Designing an antibody Fv against a Bacillaceae anti-sigma factor antagonist

Target sequence: MEMRQGAICTLTWTEDITLNNVESFRQALEQLLTERADQLIVNMEAVSYINSAGLGMIADSVMAARARQKELVVAGVKGSLAEIFHIVKFSSFIKLFATEKEAIDYFSGE

Starting binder: VH: QVQLVQSGAEVKKPGASVKVSCKAFGYKLTFRALHWVRQAPGQGLEWVGWIIPFIDATNYAQKFQGRVTMTRDTSISTAYMELSRLRSDDTAVYYCARNGYYSDSMDIWGQGTMVTVSS VL: DIQMTQSPSSVSASVGDRVTIACRASESIRDGLNWYQQRPGKAPQLLIYAADNLESGVPSRFSGSGSGTDFTLTINSLQPEDFATYYCQQSDIRLVTFGGGTKLEIK

Predicted starting complex, target first:
Amino acid sequence: MEMRQGAICTLTWTEDITLNNVESFRQALEQLLTERADQLIVNMEAVSYINSAGLGMIADSVMAARARQKELVVAGVKGSLAEIFHIVKFSSFIKLFATEKEAIDYFSGE
Amino acid sequence: QVQLVQSGAEVKKPGASVKVSCKAFGYKLTFRALHWVRQAPGQGLEWVGWIIPFIDATNYAQKFQGRVTMTRDTSISTAYMELSRLRSDDTAVYYCARNGYYSDSMDIWGQGTMVTVSS
Amino acid sequence: DIQMTQSPSSVSASVGDRVTIACRASESIRDGLNWYQQRPGKAPQLLIYAADNLESGVPSRFSGSGSGTDFTLTINSLQPEDFATYYCQQSDIRLVTFGGGTKLEIK
């Protein structure tokens, strides 16, 4: 995983999220939330699967960002990952983008 | 202790509906997804679907789409599965099972509810 | 849909034996495979989650292994209470499926 700083802070996660790395994913999300930027992206372009614990951690992080007057969005949501997010109704709750560029454009839109 | 307690056995005629309840004790129903699984006499386990009680999201096996409805009442810590237009091959024990905290396992099971569909 | 093929469908063994049960997925499920024990007339109970993690309270003679498509449950030194039916289950949240079961009988 990789964290990029700027006006927008981006966490890039590169592995499918399963039991053996979900605690590391939680810790990375917590670190992203403490960054000084108010506009946060989780880039999951290299991810094709996430378990229910990982989904819960994303949901918790979105709510925690809102409580801190920040916005966290998810990029790279396509293929099987998009199917998973759709089934759990995350699109009604979280801003989801197929690419990081679309997420950046969302934050830059006026 | 953590426990799932299901409603009692039911006998139904073909074409009827059945609604099975599953009451959660020892944990908050909204903290975990809940599965419904059935087992016909002498047969294996068959997944019916799951519900995420916190957001009332459901996902059903294709075979049950259009006939099954999973709901919950969080004020009484109870989940429900309703199966309509019953047929004789719906005769089975129906279980509720809690999804695991960090894994997508079924870590706690209800005692099962026998549903018999006969004319 | 992900098909789960479980083998053998039944096995006869004696107390003290070592038994291995196989489960194969039609496509990779990573480590998303769980094992359950069901005694006659009882609800299933979780034994192993995420391929090789032993559920709390389950005896250490049970172990799981595998990843991807091929998984095994091993029971070392069978005890009388281990004669039951065993099911594998893949845990993809889009669609959950069980194997057909393996009945372990006393010889």

Binder residues carry H: for the heavy chain or L: for the light chain, and unprefixed residues belong to the target. Numbering is sequential along each chain. All structures and outcomes here are computational predictions, with no experimental measurement behind them.

The site is largely helical. CDR-H2 and CDR-L3 cover a hydrophobic patch formed by Ile84, Ile87 and Val88, bordered by Glu83. CDR-H3 hydrogen-bonds to Ser52 and Glu23, while the light chain rests against the loop residues Asp16, Leu19 and Tyr49. Each design is made from, and compared with, the best so far, called the incumbent.

1. We begin with H:I55T, H:Y102R and L:D92K. H:Ile55 grazes Val88, H:Tyr102 hydrogen-bonds to Glu23 and lies against Met57, and L:Asp92 contacts Tyr49. In this variant, the binder's predicted hold on the target is far weaker. No reliable pose emerges, so contacts cannot explain the loss, though the added positive charge may contribute.

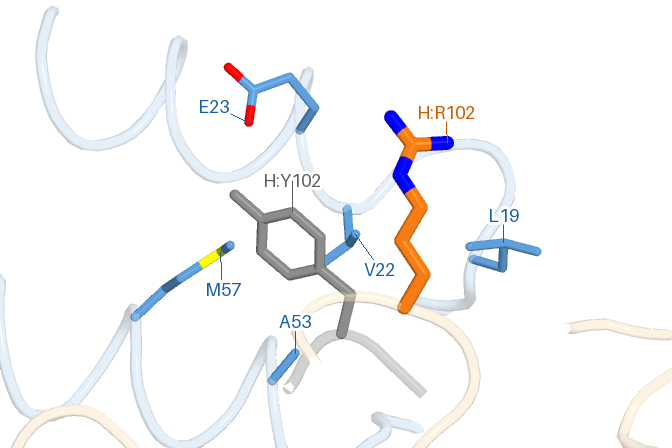
H:Y102R near Glu23 and Met57, with the old side chain gray, the new one orange and target residues blue. The close-ups each come from a single predicted structure, whose polar contacts are dashed; the text counts only contacts that most of the models share.

2. Next come L:R30Y, L:D31M and L:R94W. L:Arg30 rests on Asp16 and Tyr49, and L:Asp31 brushes Thr18, Leu19 and Asn20. L:Arg94 forms a salt bridge with Glu83 and lies along Ile84 and Ile87. Our model suggests that these swaps greatly hinder recognition of the target. The binder cannot be placed with confidence, perhaps because three charged side chains give way to bulky, less polar ones.

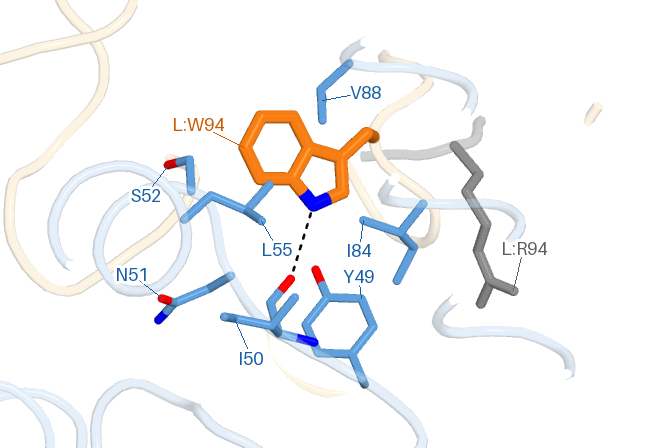
L:R94W, with target residues including Tyr49, Leu55, Ile84 and Val88.

3. H:Y102H and L:R94K change the partners of Glu23 and Glu83, respectively. Against the target, this design is predicted to perform far worse than the incumbent. Again there is no trustworthy pose. Both swaps look conservative, but histidine is shorter than tyrosine and lysine lacks arginine's flat guanidinium group, so reach and shape may matter.

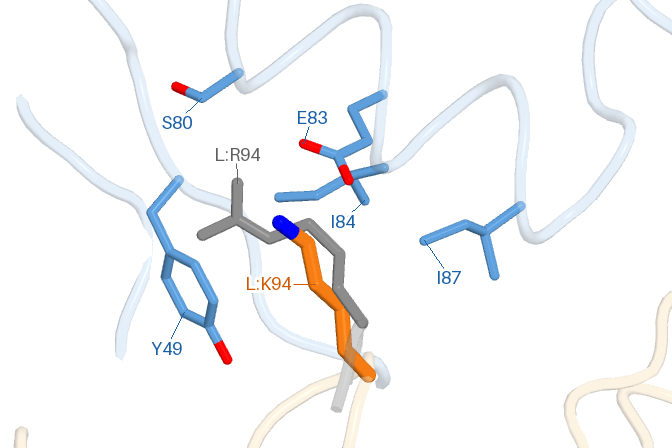
L:R94K beside Glu83, Ile84 and Ile87.

4. This design pairs H:A33F in CDR-H1 with H:Y101D in CDR-H3. H:Ala33 has no lasting target contact, and H:Tyr101 only skims Ala53. The binder's modelled hold on the target is stronger. H:Phe33 now presses against Ser52, while H:Asp101 still just skims Ala53. The ring plausibly fills empty space, although neither swap is tested alone. Both carry forward in the new incumbent.

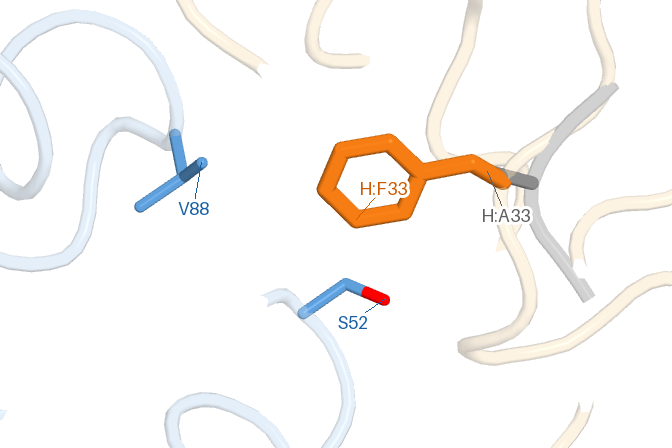
H:A33F with Ser52 and Val88.

5. H:N99V and H:Y102N both alter CDR-H3. H:Asn99 hydrogen-bonds to Ser52. In this incumbent, H:Tyr102 sits against Val22 and Met57 and hydrogen-bonds to Glu23 and, through its backbone, Asn51. Our model suggests that the pair hinders recognition. H:Val99 hardly reaches Ser52, and H:Asn102 contacts Leu19 instead of tyrosine's partners. The lost hydrogen bonds may outweigh a new contact between H:Phe33 and Val88.

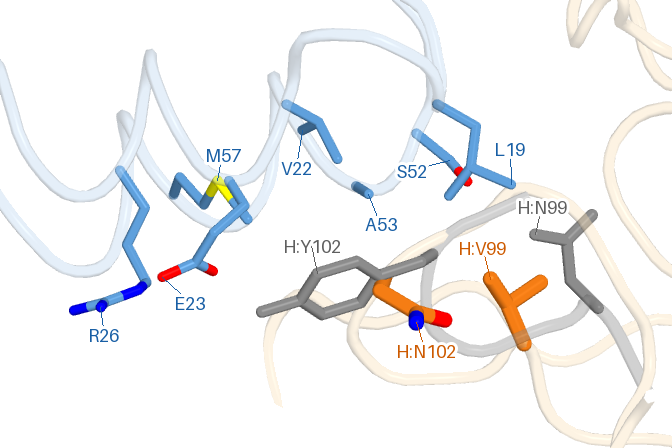
H:Y102N and H:N99V near Leu19, Glu23, Ser52 and Met57.

6. Here H:Y102N accompanies L:R94Y, replacing the tyrosine that bonds to Glu23 and the arginine that pairs with Glu83. The design is predicted to perform worse than the incumbent. H:Asn102 makes only glancing contacts, and L:Tyr94 covers Ile84 and Ile87 without a salt bridge. H:Phe54 and H:Ile55 reach Phe93, but this apparently does not repay the losses at both glutamates.

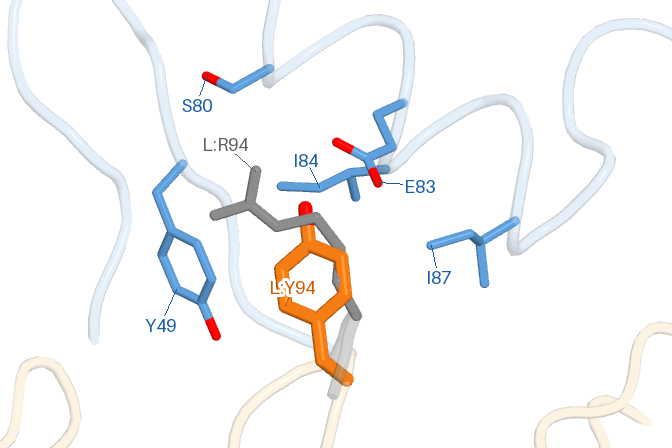
L:R94Y beside Glu83, Ile84 and Ile87.

7. H:Y102F removes the hydroxyl facing Glu23, and L:D92M replaces an aspartate resting on Tyr49. The binder's computed hold is much weaker. H:Phe102 retains Val22 and Met57 but bonds to neither Glu23 nor Asn51, and L:Met92 scarcely meets Tyr49. The unchanged L:Arg94 also loses its salt bridge, so the cost may be spread over both chains.

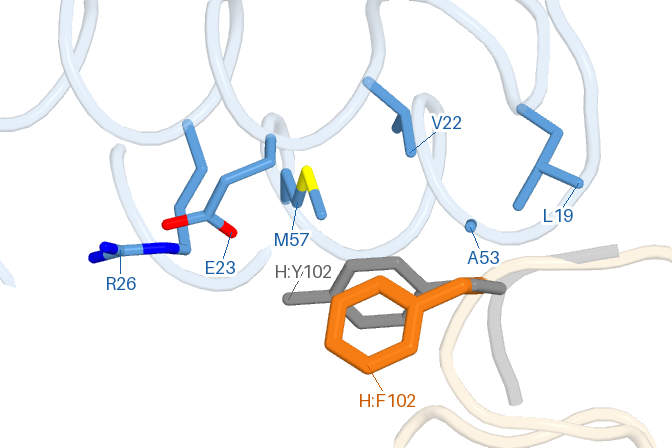
H:Y102F with Val22, Glu23 and Met57.

8. Now consider H:I52F, L:D92N and L:R94Y. H:Ile52 contacts Val88, L:Asp92 contacts Tyr49, and L:Arg94 spans Glu83, Ile84 and Ile87. Our model suggests that the combination leaves recognition about the same, so the incumbent stays. H:Phe52 reaches Gly56, Ala59 and Phe90, L:Asn92 keeps Tyr49, and L:Tyr94 lies against Glu83 and Ile87. Glycine and alanine leave room on a helix for a ring, and this packing may offset the lost salt bridge.

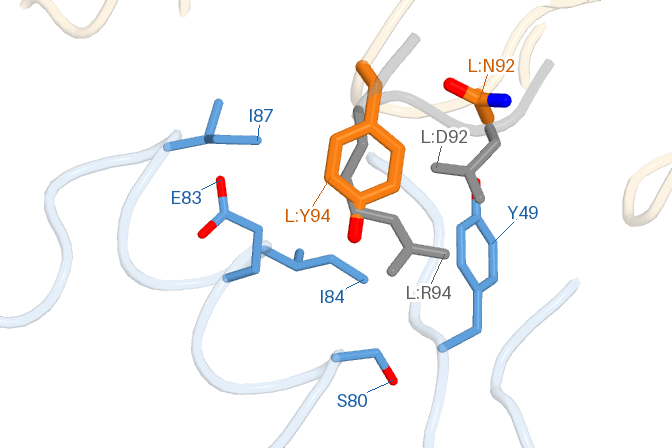
L:R94Y and L:D92N near Tyr49, Glu83 and Ile87.

9. H:N99G and H:Y102F change the side chains that hydrogen-bond to Ser52 and Glu23. This design is predicted to perform far worse than the incumbent. H:Gly99 makes no stable contact, and H:Phe102 again keeps only its packing against Val22 and Met57. Lost hydrogen bonds are a likely cause, and glycine may also loosen the loop.

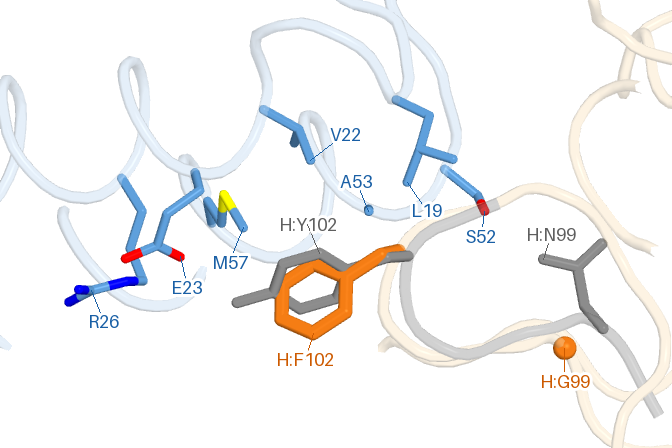
H:Y102F and H:N99G near Val22, Glu23, Ser52 and Met57.

10. The swaps are H:D104N, L:D31Y and L:R94T. H:Asp104 hydrogen-bonds to both the backbone and side chain of Ser52, L:Asp31 bonds to Asn20, and L:Arg94 pairs with Glu83. The binder's predicted hold is far weaker. There is no dependable pose to inspect. Asparagine turns one of aspartate's acceptors into a donor, which could upset the bonding to Ser52, but the other swaps may matter as much.

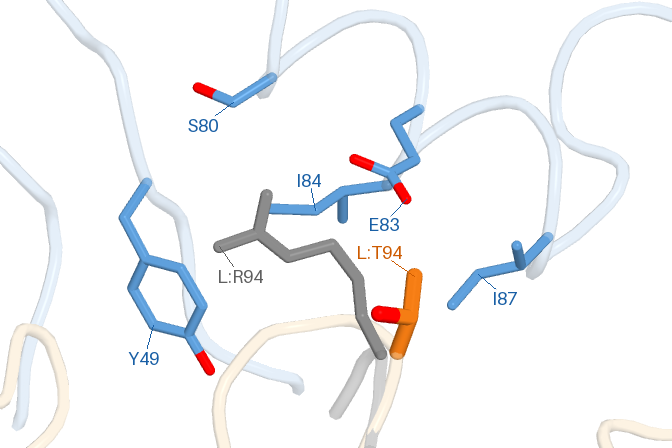
L:R94T near Glu83, Ile84 and Ile87, with the variant overlaid on the incumbent's pose.

11. This design combines H:I55W, H:D104Y and L:R94H. H:Ile55 brushes Val88 and Phe90, H:Asp104 holds Ser52, and L:Arg94 bridges to Glu83. Our model suggests that these swaps severely hinder recognition. The pose shifts. H:Trp55 contacts Ala59, Val88, Phe90 and Phe93 and bonds to the Val88 backbone. H:Tyr104 leaves Ser52 for Tyr49 and the Ile50 backbone, while L:His94 loses steady contact. The new interactions seemingly cannot replace those at Ser52 and Glu83.

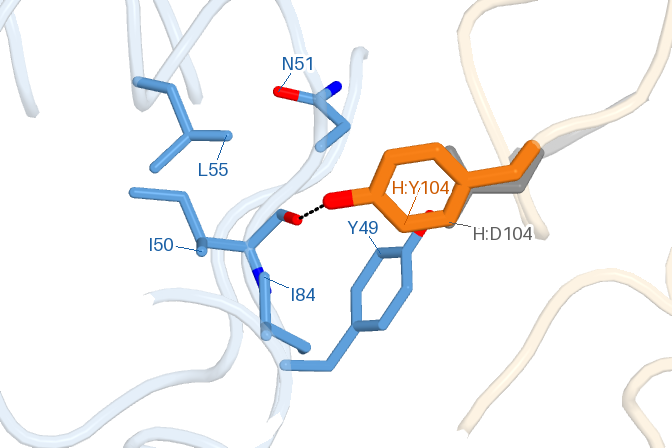
H:D104Y near Tyr49, Ile50 and Asn51, with the incumbent overlaid on the variant's pose.

12. Next are H:T30G, H:N99T and L:R30G. H:Thr30 has no regular target partner, H:Asn99 bonds to Ser52, and L:Arg30 forms a salt bridge with Asp16 while resting on Tyr49. The design is predicted to perform worse than the incumbent. Neither glycine engages the target, and H:Thr99 only grazes Ser52. Giving up the hydrogen bond and salt bridge together may account for the decline.

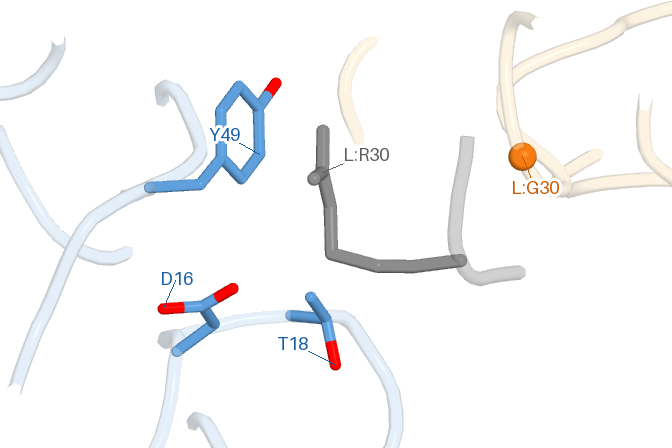
L:R30G with Asp16, Thr18 and Tyr49.

13. Now H:I52F and H:F54V join H:Y102N. H:Ile52 touches Val88, H:Phe54 has no consistent contact, and H:Tyr102 engages Val22, Glu23, Asn51 and Met57. The binder's modelled hold is stronger, and all three swaps enter the incumbent. H:Phe52 covers Gly56 and Phe90, H:Val54 meets Phe93, and H:Asn102 contacts Leu19 while keeping the backbone bond to Asn51. Nearby, H:Phe31 gains Asp60, and H:Phe33 gains Leu55 and Val88. Since H:Y102N also appears in designs 5 and 6, this broader packing probably compensates for losing the Glu23 bond and the bond from H:Asn99 to Ser52.

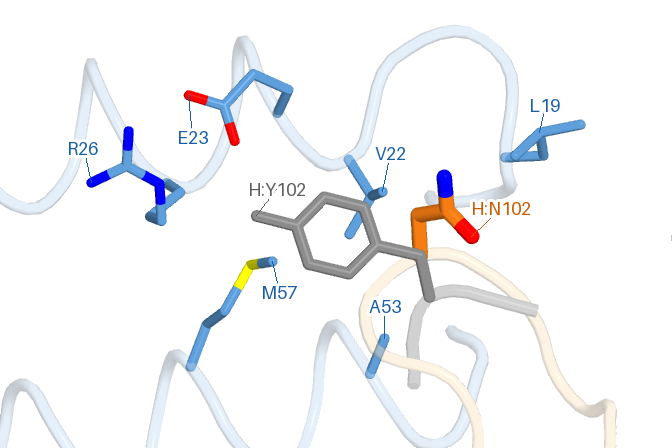
H:Y102N near Leu19, Val22, Glu23 and Met57.

14. We turn to H:N99V, L:R30G and L:R94Y. H:Asn99 now only skims Ser52 and Ala53, while the arginines pair with Asp16 and Glu83. Our model suggests that recognition is essentially unaffected, and the swaps are not kept. H:Val99 grazes Ser52, L:Gly30 has no steady partner, and L:Tyr94 retains Ile87. H:Phe52 adds Leu55, and H:Asn102 adds Val22. Neither salt bridge appears essential here, perhaps because the heavy chain carries more of the interface.

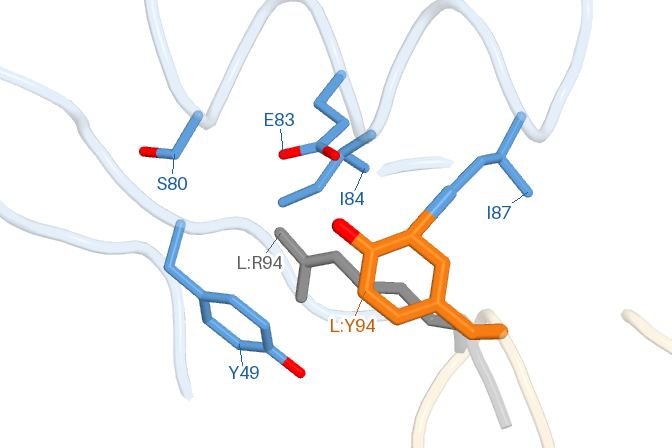
L:R94Y alongside Glu83, Ile84 and Ile87.

15. This design brings in H:G100S, L:L95G and L:V96S. H:Gly100 brushes Ala53, and the two CDR-L3 residues make no sustained target contact. It is predicted to perform better than the incumbent and replaces it. The swapped residues gain no contacts, although H:Phe52 reaches Ala59 and H:Asp104 packs less against Asn51 and Ser52. The contacts do not explain the gain, which might come from altered loop shape.

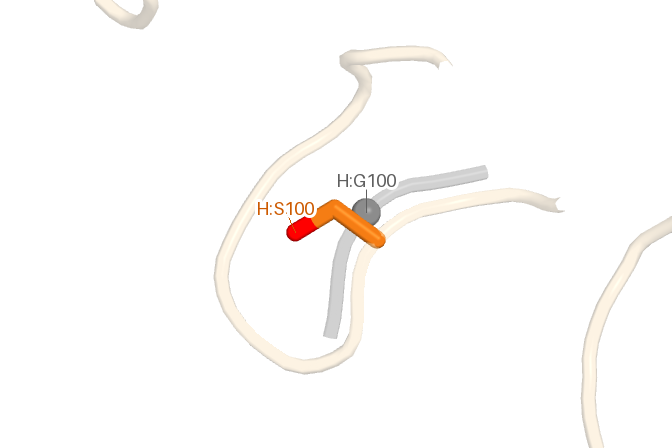
H:G100S, with no target residue near enough to draw.

16. Consider H:F33D, H:S103R and L:Y49E. H:Phe33 lies against Ser52, Leu55 and Val88, H:Ser103 skims Asn51 through Ala53, and the framework residue L:Tyr49 covers Leu19. The binder's predicted hold is far weaker. In a different pose, H:Asp33 hydrogen-bonds to Ser52, H:Arg103 forms a salt bridge with Asp16, and L:Glu49 finds no stable partner. Carboxylates are probably poor substitutes for rings that cover hydrophobic surface.

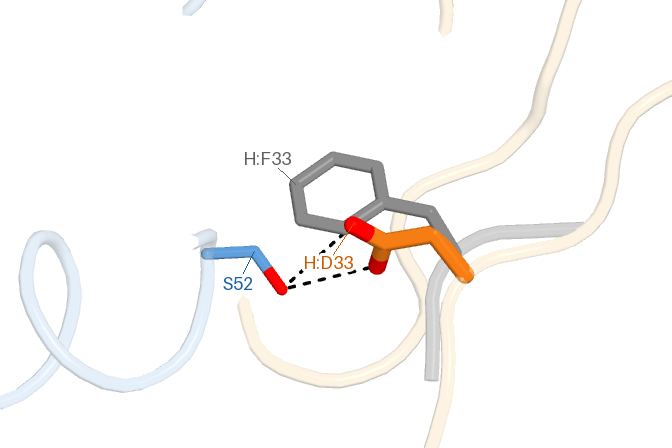
H:F33D with Ser52, with the incumbent overlaid on the variant's pose.

The best overall is design 15, predicted to be far better than the starting binder and modelled with a confident interface. It carries H:A33F, H:I52F, H:F54V, H:G100S, H:Y101D, H:Y102N, L:L95G and L:V96S.

Final binder: VH: QVQLVQSGAEVKKPGASVKVSCKAFGYKLTFRFLHWVRQAPGQGLEWVGWIFPVIDATNYAQKFQGRVTMTRDTSISTAYMELSRLRSDDTAVYYCARNSDNSDSMDIWGQGTMVTVSS VL: DIQMTQSPSSVSASVGDRVTIACRASESIRDGLNWYQQRPGKAPQLLIYAADNLESGVPSRFSGSGSGTDFTLTINSLQPEDFATYYCQQSDIRGSTFGGGTKLEIK

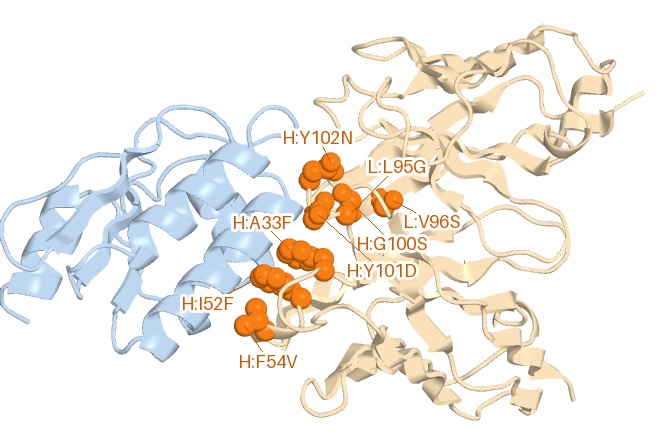
The whole final complex, with the target pale blue, the binder pale orange and side chains that differ from the start as orange spheres.

Against this target, the predictions favor broad hydrophobic cover of the helices. Aromatic rings suit H:Phe33 over Ser52, Leu55 and Val88, and H:Phe52 over Gly56, Ala59 and Phe90, supported by the unchanged H:Phe31 and H:Trp50. Aliphatic side chains complete the patch, with H:Val54 and H:Ile55 on Phe93 and L:Ile93 among Leu55, Ile84, Ile87 and Val88. The ring of L:Tyr49 covers Leu19.

Among polar contacts, the predictions favor keeping H:Asp104 bonded to Ser52 and the backbone of H:102 bonded to Asn51. That position accepts tyrosine, or asparagine alongside the remodelled CDR-H2. L:Arg30 and L:Arg94 complement Asp16 and Glu83, though glycine and tyrosine, respectively, are tolerated once the heavy chain packs more broadly.

The predictions disfavor designs that put acids at H:33 and L:49, replace H:Asp104, place phenylalanine, histidine or arginine at H:102, or shed several polar contacts without enough compensating packing. Because every swap is made alongside others, these preferences are inferences from combinations.